# Side-chain replacements in a minibinder against a Bacteroidota HEPN domain protein

Target, a HEPN domain-containing protein: MKNIMNQKDMTKHFALLEEVEASSKLIKLGFGEIQNISLSNNFHFLPFQLLSQGFERFMKSYICLAYQNENNQYPTFKYLKNLGHDLESLLSEILDNYYYDFKRPQYNYDIGFLKNDVDLKELLYIISEFGKKSRLDILDKVST

Starting binder, 64 residues: MEEYAKILRVIFRTLAKVVLILLKQMAEMSSDDEEEIYEKAQEAASDFQEFADEKEKELEEAMD

A model of the two together, with the target as the first chain:
């Protein structure tokens, strides 16, 4: 059972609710834009950028809630920022430290998918690389 | 065209499954004392499931 939240934790609680909605919306928009990609090399940066940002924020929202469950306080913004932007690393953090089976077989089957599915690993790698490349391209232009 | 749609189905199913698994985890974490987070996570999971079902139907129509 968790302690009663103070005023500062109530503010973070509502920010978490907003972040879950925002990240979910970004993922939905990314899925919508994926359907617009043509096989004729009309590859579009937008759907993967939306998915990269959406999944990063979604996974950090998950970690924020799980951290609160274990520590009875929300993590700092610096803690969440230091988790980085790499989706495979964020998923590994979740699976190693914040995944719970709640004594339900479905969650045990699901962790097998999250750890071992080849398509998932490839997709997260691709989506994460597009997010990193977009950031690097911006920094290169600003640096010069 | 049909091969592109099959690739999109794999992408969609795989990524949607991650979102749904994690949303259900978030709902379970919140069930006791965090009623608002529990309700939000359940709503998000239900909403995302409906969204996923709609996109799967659209992809099947494109494969015809």
């Amino acid at each position: 059972m968790k302690n009663i939240m103070n005023q500062k934790d109530m503010t973070k609680h509502f920010a978490l609710l907003e972040e879950v909605e925002a990240s979910s919306k970004l993922i939905k928009l990314g899925f919508g834009e994926i359907q617009n990609i043509s096989l004729s090399n009309n590859f579009h940066f937008l759907p993967f950028q939306l998915l990269s940002q959406g999944f990063e924020r979604f996974m950090k929202s998950y970690i924020c809630l799980a951290y609160q469950n274990e520590n009875n306080q929300y993590p700092t913004f610096k803690y969440l920022k230091n988790l980085g932007h790499d989706l495979e690393s964020l998923l590994s953090e979740i699976l190693d430290n914040y995944y719970y089976d709640f004594k339900r077989p479905q969650y045990n089957y699901d962790i097998g998918f999250l750890k071992n599915d080849v398509d998932l690993k490839e997709l997260l790698y691709i989506i994460s690389e597009f997010g990193k490349k977009s950031r690097l391209d911006i920094l290169d232009k600003v640096s010069t | 065209m049909e091969e592109y749609a099959k690739i999109l189905r794999v992408i969609f199913r795989t990524l949607a499954k991650v979102v749904l698994i994690l949303l259900k985890q978030m709902a379970e974490m919140s069930s006791d004392d965090e009623e608002e987070i529990y309700e939000k996570a359940q709503e998000a999971a239900s909403d995302f499931q409906e969204f996923a079902d709609e996109k799967e139907k659209e992809l099947e129509e494109a494969m015809d």

The site is largely helical and hydrophobic. The binder's first helix lies along target F31, F55, F58, Y62, F113, L120 and L123, while its second helix and the connecting loop meet target H13, L17, E21, K28 and Q35. All structures and binding outcomes described here are computational predictions, not measurements. Each candidate carries one replacement and is compared with the baseline, the best design up to that point.

## 1. E36L

Binder E36, in the second helix, hydrogen bonds to target H13. Predicted affinity for the E36L variant stays about the same. Leucine gives up the bond and packs against target F14 and L17, apparently an even exchange of polar for nonpolar contact. The baseline keeps E36.

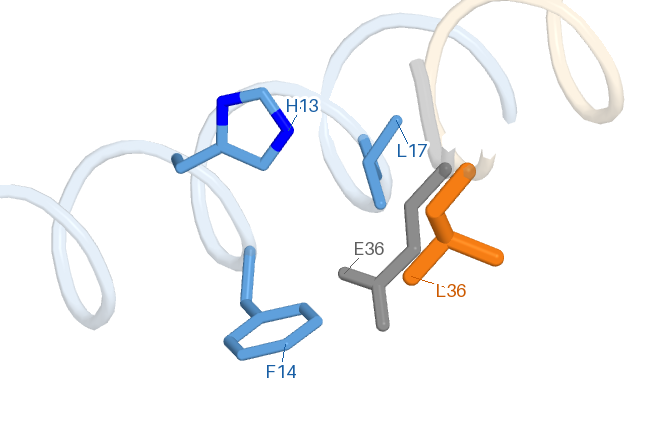
E36L beside target H13, F14 and L17, with the old side chain in gray, the new one in orange and target residues in blue. Only one of the repeated predictions is pictured each time, with dashes for its possible hydrogen bonds; the text counts only contacts that most of the models share.

## 2. F51E

Binder F51, in the second helix, rests on target K28 and F31. Next to the baseline, the F51E variant is predicted to bind worse. Glutamate only grazes those residues and forms no salt bridge with the lysine, and binder E58 loses its hydrogen bond to target Q35. The missing aromatic surface is the likely cost, and F51 stays.

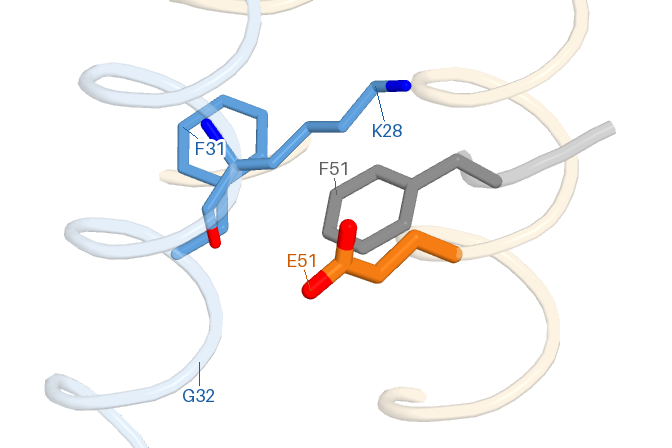
F51E with target K28, F31 and G32.

## 3. K24P

Binder K24, in the first helix, makes only glancing contact with target Y107. The computed binding outlook for K24P is neutral. Proline is similarly peripheral, brushing target R104. Although it usually disrupts helices, the modelled interface shifts only modestly, and neither side chain seems to contribute much. Lysine is retained.

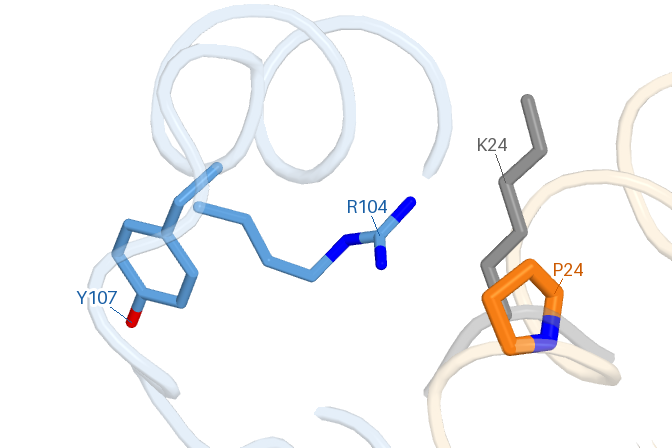
K24P with target R104 and Y107.

## 4. M29R

Binder M29, late in the first helix, packs against target Y62, L65, A66 and Y100. With M29R, the prediction is roughly equivalent to the baseline. Arginine loses L65 but keeps the rest of this packing, hydrogen bonds to target Y62 and the Y98 backbone, and forms a salt bridge with target E70. Its long aliphatic stem probably substitutes for methionine, while the polar contacts bring no net gain. The replacement is not adopted.

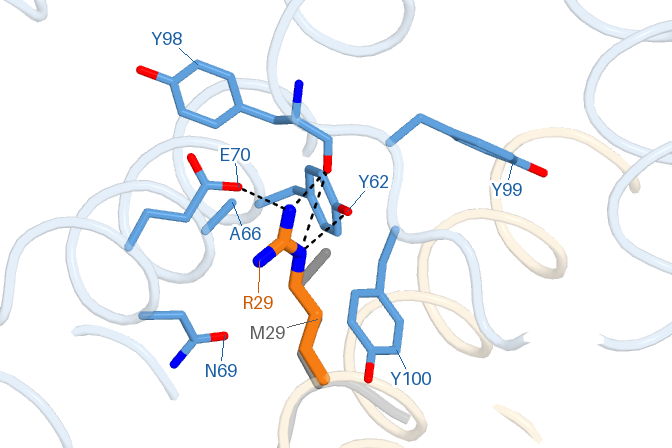
M29R among target Y62, A66, N69, E70, Y98 and Y100.

## 5. F51Y

F51Y adds a hydroxyl to the binder ring that lies on target K28 and F31. The binder with F51Y is predicted to match the baseline. Tyrosine preserves the packing and hydrogen bonds to the target backbone at K28 and G32. Taken with F51E, this suggests that the ring matters more than added polarity. Phenylalanine remains.

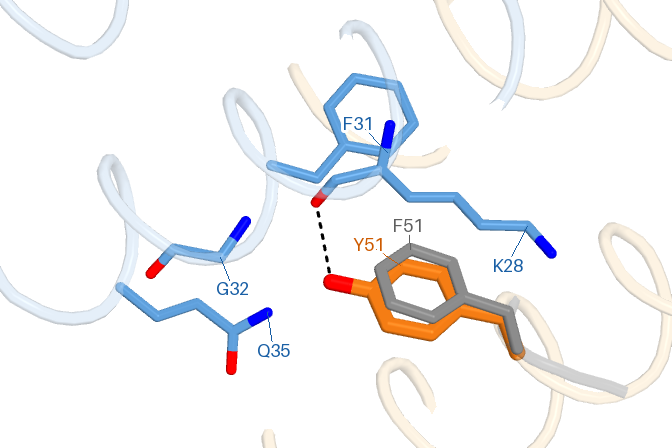
F51Y with target K28, F31, G32 and Q35.

## 6. I37M

Binder I37, early in the second helix, contacts target H13, L17 and L65. Predicted affinity for the I37M variant goes up. Methionine leaves H13, keeps L17 and L65, and reaches target L16 and V20. Its longer, unbranched chain probably fits further into this hydrophobic patch. The candidate becomes the baseline.

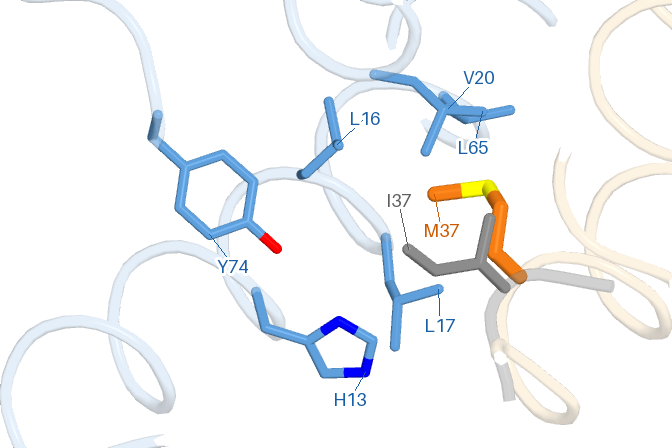
I37M with target H13, L16, L17, V20 and L65.

## 7. V19R

Binder V19, midway along the first helix, sits against target I27, F55 and F58. Relative to the baseline, the V19R variant is expected to bind far worse. Arginine keeps these neighbours and hydrogen bonds to target S24, but binder M37 loses target V20. That hydrogen bond is unlikely to repay the burial of a large charged group among nonpolar side chains. Valine is kept.

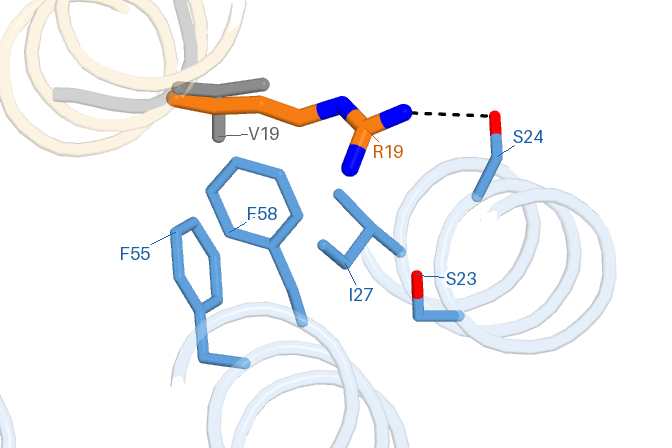
V19R with target S24, I27, F55 and F58.

## 8. M29A

In the current baseline, binder M29 touches target Y62, L65, A66, Y100 and F102. For M29A, the predicted outlook is unfavorable. Alanine makes only marginal contact with target N69 and F102. Since arginine is tolerated here, the position seems to need a side chain long enough to cover the target's tyrosines. Methionine stays.

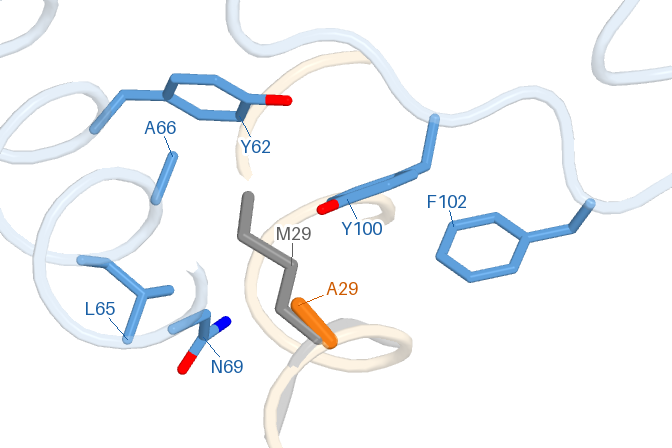
M29A with target Y62, L65, A66, N69, Y100 and F102.

## 9. L15F

Binder L15, in the first helix, fills a pocket lined by target F31, F55, L123 and I127. The computed comparison places L15F below the baseline. Phenylalanine adds target L51 and L120, yet neighbouring binder T14 loses target F113 and D119. The ring may be too bulky to sit here without disturbing the helix, so leucine is retained.

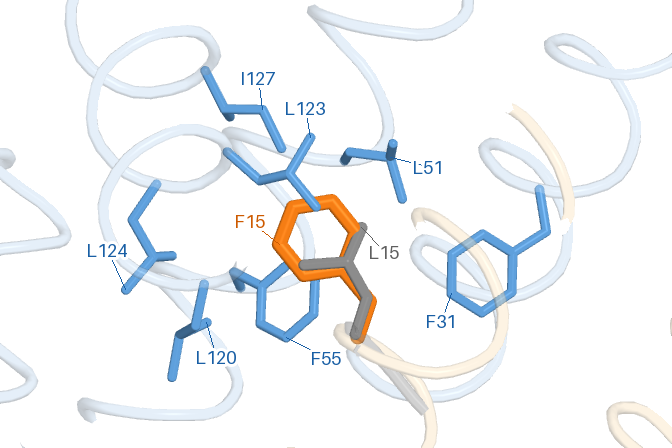
L15F among target F31, L51, F55, L120, L123 and I127.

## 10. S30E

Binder S30, at the end of the first helix, lies just within reach of target L65. The binder with S30E is predicted to underperform the baseline. Glutamate packs on L65, while binder M37 loses target L16 and V20. A carboxylate beside this hydrophobic patch plausibly undoes the gain from methionine. The baseline keeps serine.

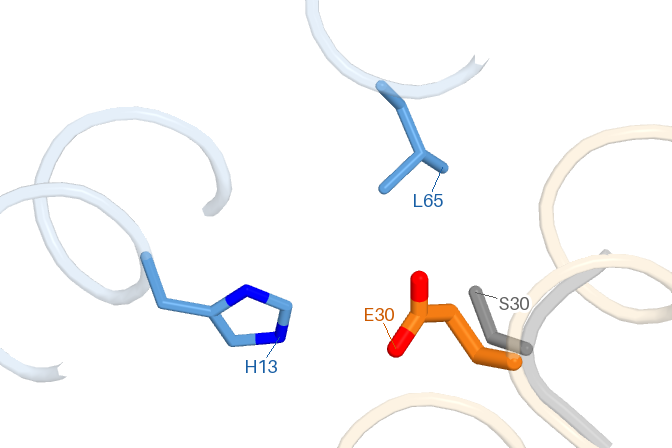
S30E with target H13 and L65.

## 11. A16W

Binder A16, in the first helix, has only slight contact with target F31. Predicted affinity for the A16W variant falls sharply. Tryptophan packs on F31, but binder V18, I21 and M29 lose target F113, Y99 and F102, respectively. These changes alone hardly explain so large a drop, though the bulky indole may unsettle the helix. Alanine remains.

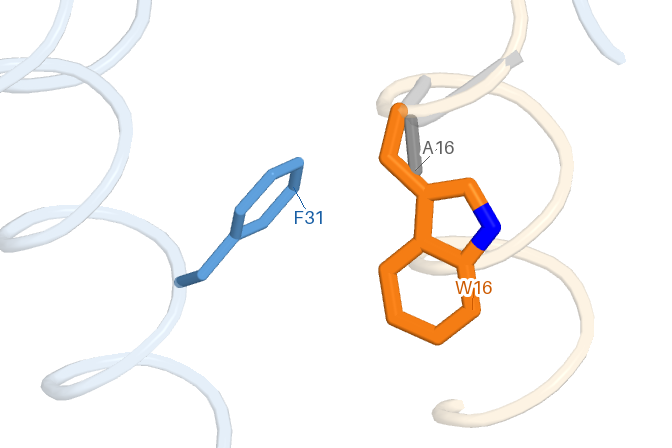
A16W beside target F31.

## 12. E34D

Binder E34, in the loop, packs against target H13 and hydrogen bonds to it. Next to the baseline, the E34D variant is predicted to bind better. Aspartate keeps both interactions, and binder E36 now also packs on H13. The shorter side chain may draw the loop closer, although the contacts offer little explanation. E34D joins I37M in the baseline.

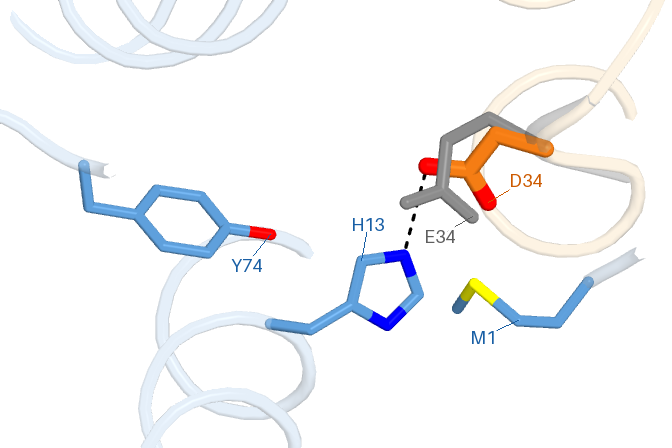
E34D with target M1, H13 and Y74.

## 13. K40L

Binder K40, in the second helix, packs on target L17 and forms a salt bridge with target E21. The modelled outlook for K40L is essentially unchanged. Leucine contacts target L17, V20 and E21, and the added packing appears to offset the lost charge pair. Lysine is kept.

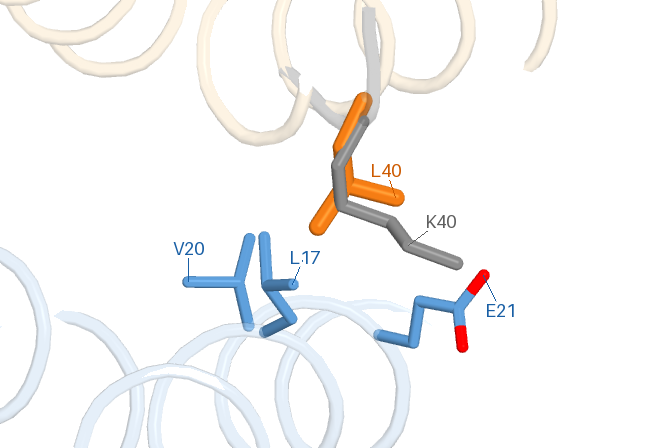
K40L with target L17, V20 and E21.

## 14. V18L

Binder V18, in the first helix, meets target F113, L114 and L120. Set against the baseline, V18L gives an equivalent prediction. Leucine keeps L120 but exchanges the others for target F55 and L124, so one set of hydrophobic contacts seems as useful as the other. Valine stays.

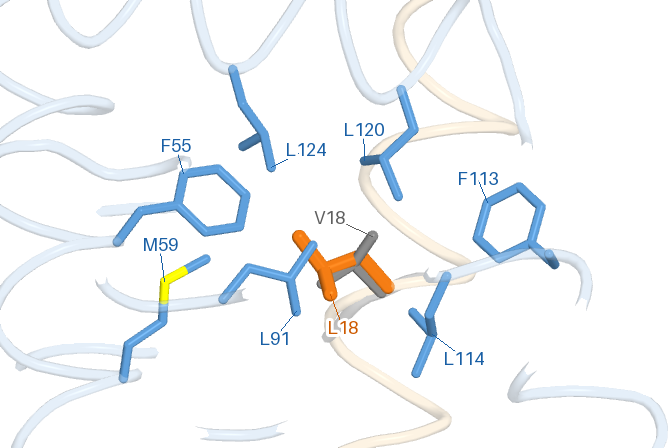
V18L with target F55, F113, L114, L120 and L124.

## 15. L15I

L15I changes the branching of the binder residue enclosed by target F31, F55, L123 and I127. The binder with L15I is expected to roughly equal the baseline. Isoleucine trades I127 for target L51. Binder T14 loses the same contacts as with L15F, so that loss cannot alone explain the earlier penalty, and side-chain size is the likelier cause. Leucine is retained.

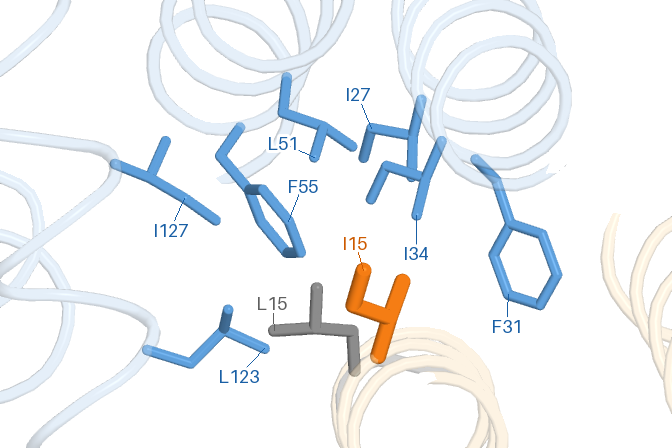
L15I with target F31, L51, F55, L123 and I127.

## 16. D47E

Binder D47, in the second helix, scarcely reaches target K28. Predicted affinity for the D47E variant holds about level. The longer glutamate forms a salt bridge with K28, but such a pair at the edge of an interface probably gains little over solvation by water. The baseline is unchanged.

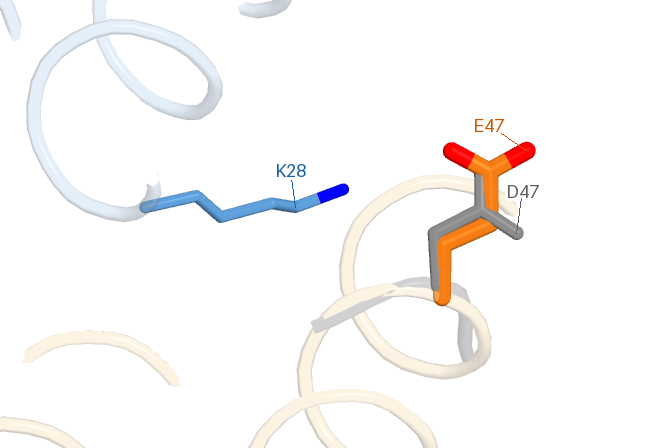
D47E beside target K28.

## What the target wants from a binder

The best design carries I37M and E34D. It is predicted to bind far better than the starting design, and its interface is modelled with confidence.

Final binder: MEEYAKILRVIFRTLAKVVLILLKQMAEMSSDDDEEMYEKAQEAASDFQEFADEKEKELEEAMD

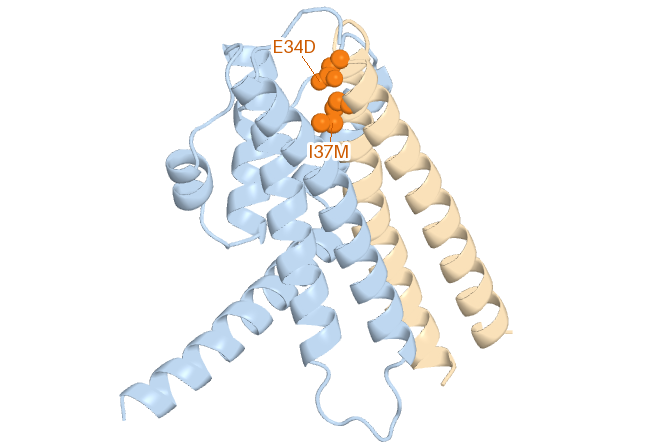
The final complex, with the target in pale blue, the binder in pale orange and the side chains that differ from the start as orange spheres.

The predictions favor a nonpolar face on the binder's first helix, with leucine or isoleucine at 15, valine or leucine at 18, valine at 19 and a long side chain at 29. Binder T14, I21, L22, Q25 and M26 also contact the target extensively, but are untested. On the second helix, the preference is for methionine at 37, reaching target L16 and V20, and an aromatic ring at 51 against target K28 and F31. In the loop, aspartate at 34 is favored beside target H13.

The predictions argue against large aromatics at binder positions 15 and 16, arginine at 19, glutamate at 30 or 51, and truncation at 29. Positions 24, 36, 40 and 47 tolerate the replacements tried, and added salt bridges bring no clear computed gain. Above all, the modelled site rewards hydrophobic side chains that fit the space available.